Student: The target is the DUF1508 domain-containing protein from Bordetella hinzii.
Target sequence: MPASTAVIPDRQESIMASWFELRRDGSGRYHFVLKDRHGETILTSNAYPSAAAAQAGIAAVQAHCTDGTCYLKEATGDGRCYFTLLQSDGKPIASSEVYGNEAARALAIQSLKDSGTTQDIRPAPAPAAARQTAVAMPAAAV
Starting antibody Fv, heavy chain (H:) and light chain (L:), each numbered sequentially: VH: QVQLQESGPGLVAPSQSLSITCTVSGFSSTYPVDNWVRQPPGKGLEWLGMINVLGITRYNSALKSRLSISKDNSKSQVFLKMNSLHTDDTARYYCARRYKNYLAYWGQGTTVTVSS VL: DIVLTQSPASLSASVGETVTITCRASGNLDDDLAWYQQKQGKSPQLLVYYVDKLADGVPSRFSGSGSGTQYSLKINSLQPDDFGSYYCQHFDSLLTFGGGTKLEIK

Computed backbone of the complex, before any changes:
Amino acid sequence: MPASTAVIPDRQESIMASWFELRRDGSGRYHFVLKDRHGETILTSNAYPSAAAAQAGIAAVQAHCTDGTCYLKEATGDGRCYFTLLQSDGKPIASSEVYGNEAARALAIQSLKDSGTTQDIRPAPAPAAARQTAVAMPAAAV
Amino acid sequence: QVQLQESGPGLVAPSQSLSITCTVSGFSSTYPVDNWVRQPPGKGLEWLGMINVLGITRYNSALKSRLSISKDNSKSQVFLKMNSLHTDDTARYYCARRYKNYLAYWGQGTTVTVSS
Amino acid sequence: DIVLTQSPASLSASVGETVTITCRASGNLDDDLAWYQQKQGKSPQLLVYYVDKLADGVPSRFSGSGSGTQYSLKINSLQPDDFGSYYCQHFDSLLTFGGGTKLEIK
């Protein structure tokens, strides 16, 4: 907790750290999310075949997220929108979730620009089924 | 080097349909998004629509009911169809490939005249 | 939809002059603004992207600037090859051109 209780402070901007979460799904694939200071998701990656590949994806976000030319704006067939973050050479790093409109996408792009350089990377929680089982176990730091 | 070339009918009668083919050759980007743009004589550029690598399309809202964009990835071709032609549809029609958020590659354009 | 309003619609200038063309947007563009040059009888060509980045081969006498809803293209020391039409462009789900600015030799 910061010097005051940070669980639900008033809507103060930009002074709280963001973080990546490295996650493993039930199929054994990995992905990451980027969280803002309130725990809201800014970016969810595609799935990776290994933790190492997902960690490389995080590093690529950290390296490219402040460069506005690395943001490819895309649309779904039903008129909703998303973005893809690119490397400098045009190869994709991660795609965002789908937004209902361009304004929501623009806010999400700005949030990624502001927060994507964070070095705070937290380990993946246990898979959903194992997580339910792990609630009955001692600390996950085994 | 990326090259785009449009091929169209030249002269078309009103109320008929327009079909234009764009053939793309050379370097291929990892995220090709192809666009159609037209320019009536002496007037500005008007975006018509786009198609991405997955076949997802977006169209100019004012023209959407008359437009269809499709592609054949195996032949590197993009197609524009416009129905119910008016004389106001007389224009030079371009295909252009988007790189990131801008149109980096343009064809030479093909002129379509809609006249009786 | 975003509307782009260019001014002036036409402009006469002499070789060696400096000119500025403006593009005003109906909403914030988040720096996704490009400029195109179209010479008479030719296809448009990308000139400037992401507000102020010059496309390959574009001479440094061209410069872009702006933010938010107000953008400009400046051409220092006009050359004969610079006369033609200029268009601003924004992309955000839909692609939009400005109405164009015709730059003519005085």
All structures and outcomes here are computed, not measured, so experiments could show different binding. The first mutant pairs H:p.Arg58Phe in CDR-H2 with L:p.Tyr50Asn in CDR-L2. How does it compare with the start?

Tutor: It is predicted to be strongly damaging, so the start remains the current lead. There, H:Arg58 lies against target Ala75, while L:Tyr50 covers target Gly68 and Thr69 and hydrogen-bonds to Lys113. The model cannot place the mutant reliably, so no new contacts can be read. Asparagine's smaller, non-aromatic side chain may cover less of the target, but the two edits can't be separated.

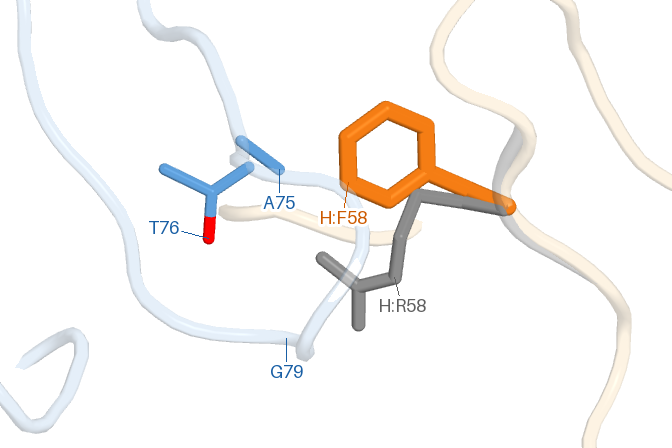
H:p.Arg58Phe near target Ala75, Thr76 and Gly79, with the old side chain gray, the new one orange and the target blue. Only one of the repeated predictions is pictured each time, with dashes for its possible hydrogen bonds; the text counts only contacts that most of the models share.

Student: Next come H:p.Tyr102Trp in CDR-H3 and L:p.Phe91Tyr in CDR-L3. What happens?

Tutor: Predicted affinity increases plainly, and both edits carry forward. L:Phe91 sits against target Lys73 and bonds to it through its own backbone. L:Tyr91 keeps the contact, but now its side chain hydrogen-bonds to the Lys73 backbone, probably thanks to the added hydroxyl. Position H:102 has no lasting target contact before or after. Elsewhere, H:Arg98 gains Leu72, L:Tyr49 gains Thr69, and the H:Lys100 side chain bonds to the Ser88 backbone. Which edit matters more is unresolved.

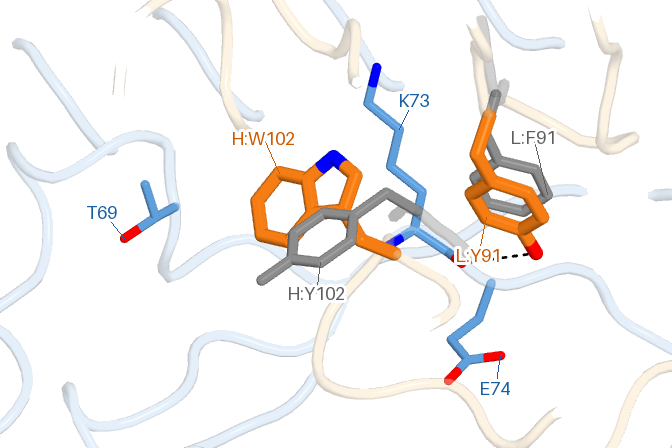
L:p.Phe91Tyr and H:p.Tyr102Trp, with target Thr69, Lys73 and Glu74.

Student: Now four edits: H:p.Tyr31Asn in CDR-H1, H:p.Lys100Gly in CDR-H3, L:p.Tyr49Val in the framework and L:p.Tyr50Leu in CDR-L2. Does the mutant hold up?

Tutor: No, the modelled interaction gets much weaker, and the current lead stays. H:Tyr31 touches target Leu72 and Glu74 and hydrogen-bonds to Glu74; H:Asn31 has no stable contact. H:Lys100 loses its bonds to the Thr69 and Ser88 backbones and its cover of Thr69 and Leu86, leaving glycine a slight touch on Leu72. L:Val49 loses Thr69, while L:Leu50 keeps Gly68 and Thr69. New contacts from H:Arg58 and H:Asn101 don't make up for this. The likeliest reason is lost side-chain size and polarity, shared among the edits.

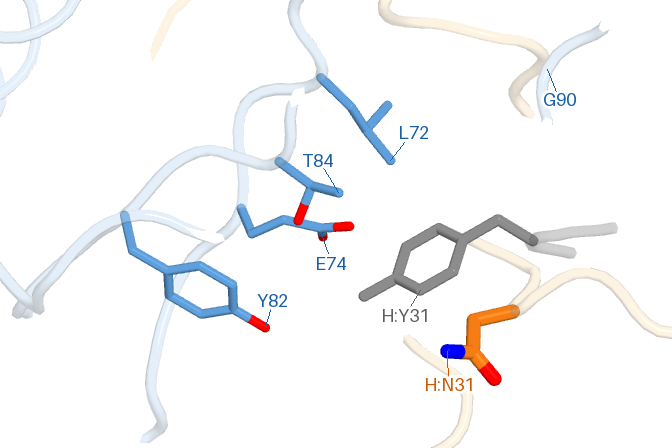
H:p.Tyr31Asn, with target Leu72, Glu74, Tyr82, Thr84 and Gly90.

Student: What about L:p.Tyr50Phe in CDR-L2 with L:p.Asp92Pro in CDR-L3?

Tutor: This mutant is predicted to be harmful, and neither edit is kept. L:Phe50 still covers target Gly68 and Thr69. L:Asp92, however, forms salt bridges with Lys73 and Arg105, touches Glu102 and bonds to Arg105 through its backbone; L:Pro92 only rests on Lys73. Proline has no charge to offer those basic residues, which may explain much of the loss. L:Tyr91 also loses its bond to the Lys73 backbone.

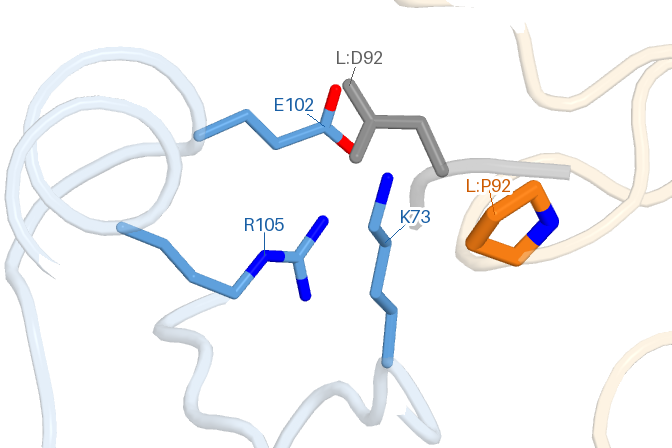
L:p.Asp92Pro, with target Lys73, Glu102 and Arg105.

Student: And H:p.Asn52Gln with H:p.Ile56Phe, both in CDR-H2?

Tutor: Together they are predicted to be tolerated, with next to no change, so the current lead stands. H:Asn52 only grazes target Glu74, whereas H:Gln52 settles against it and its side chain bonds to the Ala75 backbone. H:Ile56 touches Thr76 and Gly77; H:Phe56 keeps just Thr76. Meanwhile L:Asp92 loses its salt bridge with Lys73 and its backbone bond to Arg105. Gains and losses may simply offset each other.

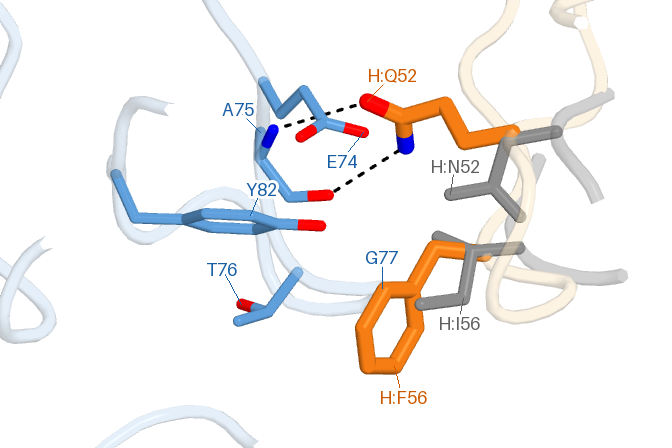
H:p.Ile56Phe and H:p.Asn52Gln, with target Glu74, Ala75, Thr76, Gly77 and Tyr82.

Student: Position H:56 comes up again as H:p.Ile56Thr, alongside L:p.Asp30Tyr in CDR-L1. What is the result?

Tutor: The modelled interaction gets plainly stronger, and both edits join the current lead. H:Thr56 touches target Ala75, Thr76 and Gly77 only lightly, less than isoleucine did. L:Asp30 merely brushes Ala106, while L:Tyr30 lies firmly against it. Yet L:Asp92 loses its Lys73 salt bridge and sits near the like-charged Glu102, and L:Tyr91 loses its Lys73 bond. The contacts therefore don't fully explain the gain.

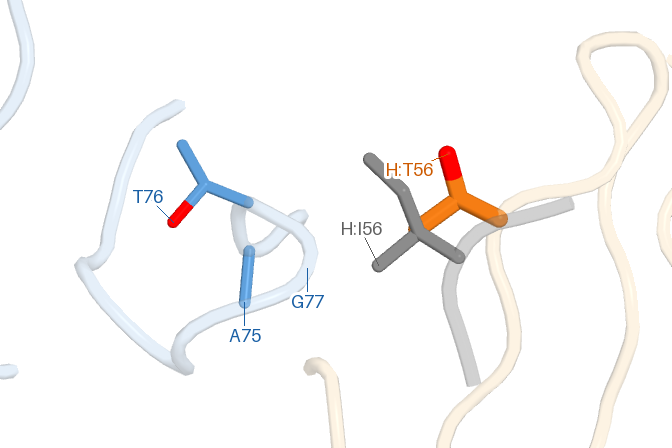
H:p.Ile56Thr, with target Ala75, Thr76 and Gly77.

Student: From that lead, take H:p.Ser29Gln in CDR-H1, H:p.Arg58Ser in CDR-H2, L:p.Tyr30Met in CDR-L1 and L:p.Tyr50Leu in CDR-L2.

Tutor: Predicted affinity decreases sharply, and the lead is unchanged. L:Tyr50 covers target Gly68 and Thr69, but L:Leu50 makes only slight contact with Thr69, perhaps because it lacks the broad aromatic ring. L:Met30 keeps Ala106. H:Ser29 and H:Arg58 had only light contacts; H:Gln29 has none that lasts, and H:Ser58 touches fewer residues. H:Lys100 also gives up its bond to the Ser88 backbone. No single edit can be blamed.

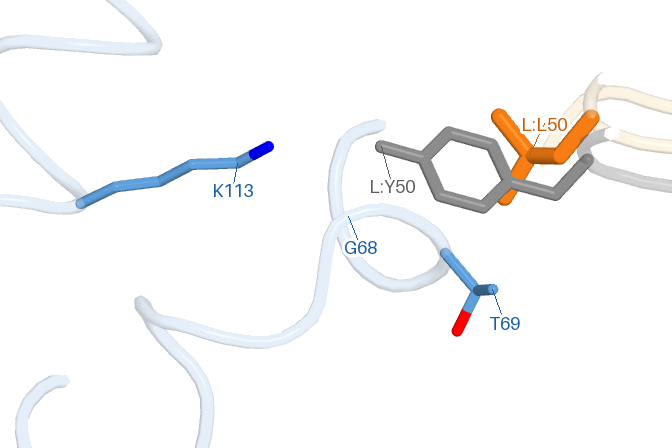
L:p.Tyr50Leu, with target Gly68, Thr69 and Lys113.

Student: Here is another set of four: H:p.Tyr31Trp in CDR-H1, H:p.Lys100Arg in CDR-H3, L:p.Tyr50Ser in CDR-L2 and L:p.Ser93Asp in CDR-L3.

Tutor: The set is predicted to be damaging, though some contacts grow. H:Tyr31 touches target Leu72; H:Trp31 adds Pro92, Met137 and Pro138, plus a hydrogen bond to Glu74. H:Arg100 keeps Leu86 and the Ser88 backbone bond, and adds a bond to Thr69. On the light chain, L:Ser50 barely reaches Thr69, and L:Asp93 stays against Glu74 and Ala75. Placing a negative charge beside Glu74 is one possible cost. The current lead remains.

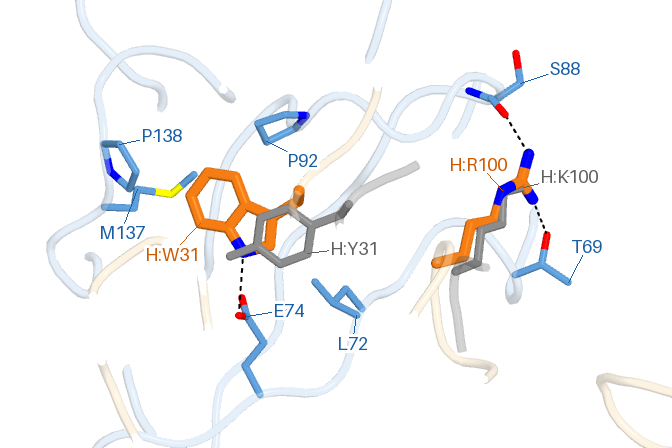
H:p.Lys100Arg and H:p.Tyr31Trp, with target Thr69, Leu72, Glu74, Ser88, Pro92, Met137 and Pro138.

Student: Then L:p.Asp32Glu in CDR-L1 with L:p.Ser93Pro in CDR-L3?

Tutor: It is predicted to be severely harmful, and the lead does not move. L:Glu32 preserves both the contact and the salt bridge that L:Asp32 makes with target Lys73. L:Ser93 touches Glu74 and Ala75; L:Pro93 keeps only Ala75. H:Lys100 loses its bond to the Ser88 backbone, and H:Trp102 loses Thr69. These changes look too modest to account for so large a drop.

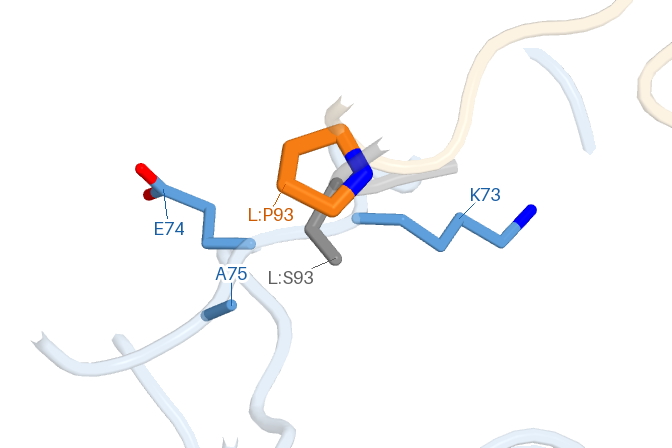
L:p.Ser93Pro, with target Lys73, Glu74 and Ala75.

Student: The next mutant has H:p.Thr30Ser and H:p.Val33Ile in CDR-H1, H:p.Arg98Asn in CDR-H3 and L:p.Leu33Val in CDR-L1.

Tutor: All four carry forward, since the combination is predicted to be advantageous by a plain margin. H:Val33 has no lasting target contact, while H:Ile33 reaches Leu72; its larger nonpolar side chain plausibly helps. H:Ser30 shifts its light touch from Asp89 and Gly90 to Gly90, Lys91 and Pro92. H:Asn98 drops arginine's slight contact with Leu72 and Lys73, and L:33 has no stable contact either way. H:Lys100 gains Thr69. The individual contributions remain unknown.

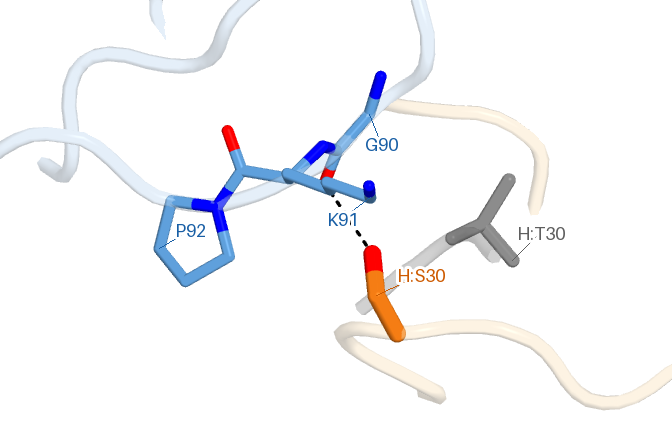
H:p.Thr30Ser, with target Gly90, Lys91 and Pro92.

Student: How about L:p.Asp31Lys in CDR-L1 with L:p.Leu94Thr in CDR-L3?

Tutor: Essentially nothing changes: the pair is predicted to be harmless, and the lead stays. Neither position has a steady target contact before or after, which fits even a charge reversal at L:31 having little effect.

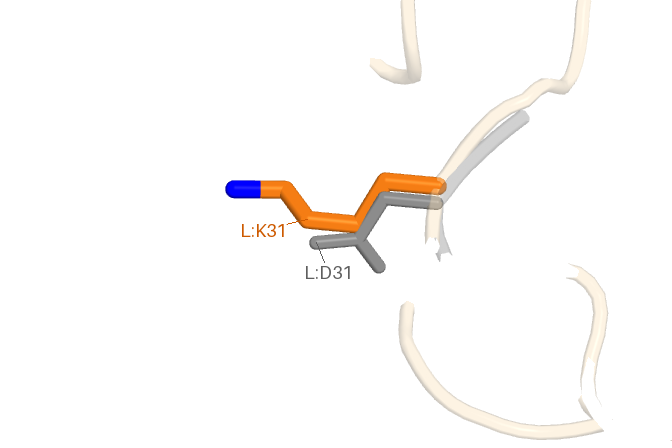
L:p.Asp31Lys, with no target residue close enough to be drawn.

Student: And H:p.Leu54Tyr in CDR-H2 with L:p.Tyr30Asp in CDR-L1, which restores the starting residue at L:30?

Tutor: Predicted affinity stays about level, so neither edit is adopted. L:Tyr30 covers target Ala106; L:Asp30 gives that up for a salt bridge with Lys73, a natural pairing of opposite charges that may compensate. H:54 makes no lasting contact with either residue. H:Tyr31 gains Thr84, while H:Asn101 loses its bond to the Lys73 backbone.

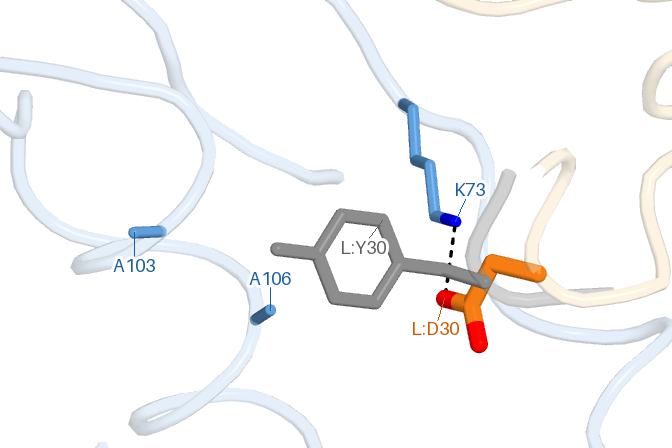
L:p.Tyr30Asp, with target Lys73, Ala103 and Ala106.

Student: What do H:p.Ser29Leu in CDR-H1 and L:p.Asp31Lys in CDR-L1 do?

Tutor: They are predicted to be tolerated, leaving the lead in place. Neither side chain, old or new, holds a steady contact with the target, so a neutral result is unsurprising.

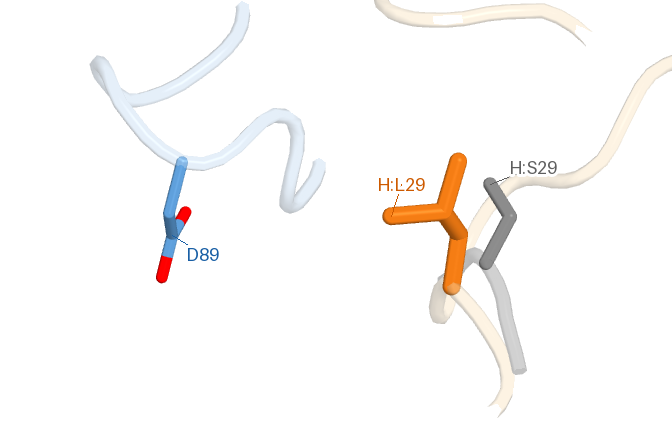
H:p.Ser29Leu, with target Asp89.

Student: And H:p.Val53Pro in CDR-H2 with L:p.Leu94Thr in CDR-L3?

Tutor: Again the modelled interaction is practically unchanged, and the lead is kept. Both positions lack lasting target contacts in either form, so there is little at the interface to alter.

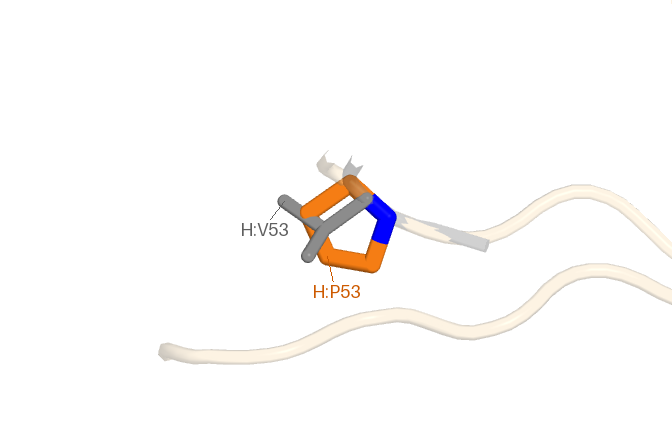
H:p.Val53Pro, with no target residue close enough to be drawn.

Student: Which design is best overall, then?

Tutor: The one carrying H:p.Thr30Ser, H:p.Val33Ile, H:p.Ile56Thr, H:p.Arg98Asn, H:p.Tyr102Trp, L:p.Asp30Tyr, L:p.Leu33Val and L:p.Phe91Tyr. Its predicted affinity is far higher than the start's.
Best design: VH: QVQLQESGPGLVAPSQSLSITCTVSGFSSSYPIDNWVRQPPGKGLEWLGMINVLGTTRYNSALKSRLSISKDNSKSQVFLKMNSLHTDDTARYYCARNYKNWLAYWGQGTTVTVSS VL: DIVLTQSPASLSASVGETVTITCRASGNLYDDVAWYQQKQGKSPQLLVYYVDKLADGVPSRFSGSGSGTQYSLKINSLQPDDFGSYYCQHYDSLLTFGGGTKLEIK

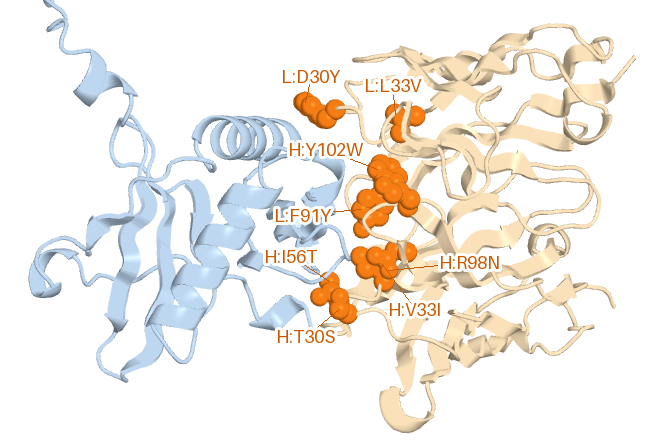
The whole complex, target pale blue and binder pale orange, with side chains that differ from the start as orange spheres.

Student: So what does this target want from a binder?

Tutor: On the heavy chain, the predictions favor tyrosine at H:31, near target Leu72, Glu74 and Pro92, and lysine at H:100, reaching Thr69, Leu86 and Ser88. Their tryptophan and arginine versions gain contacts yet appear in a weaker mutant, so more contact is no guarantee. H:Asn101, never varied, bonds to the Tyr71 and Lys73 backbones, and a nonpolar isoleucine at H:33 suits Leu72.

On the light chain, an aromatic residue at L:50 best covers Gly68 and Thr69; asparagine, leucine and serine occur only in weaker mutants. Acidic residues at L:32 and L:92 suit basic Lys73 and Arg105, and a small, uncharged serine at L:93 seems preferable to aspartate or proline. Because those edits came in groups, each preference is tentative.

Avoid removing the charge at L:92 or trimming H:31 and H:100. H:58 also deserves caution, as both its replacements sit in much weaker mutants. There is more freedom at L:30, where tyrosine and aspartate score alike in the final setting, and at H:53, H:54, L:31 and L:94, which lie away from steady contact.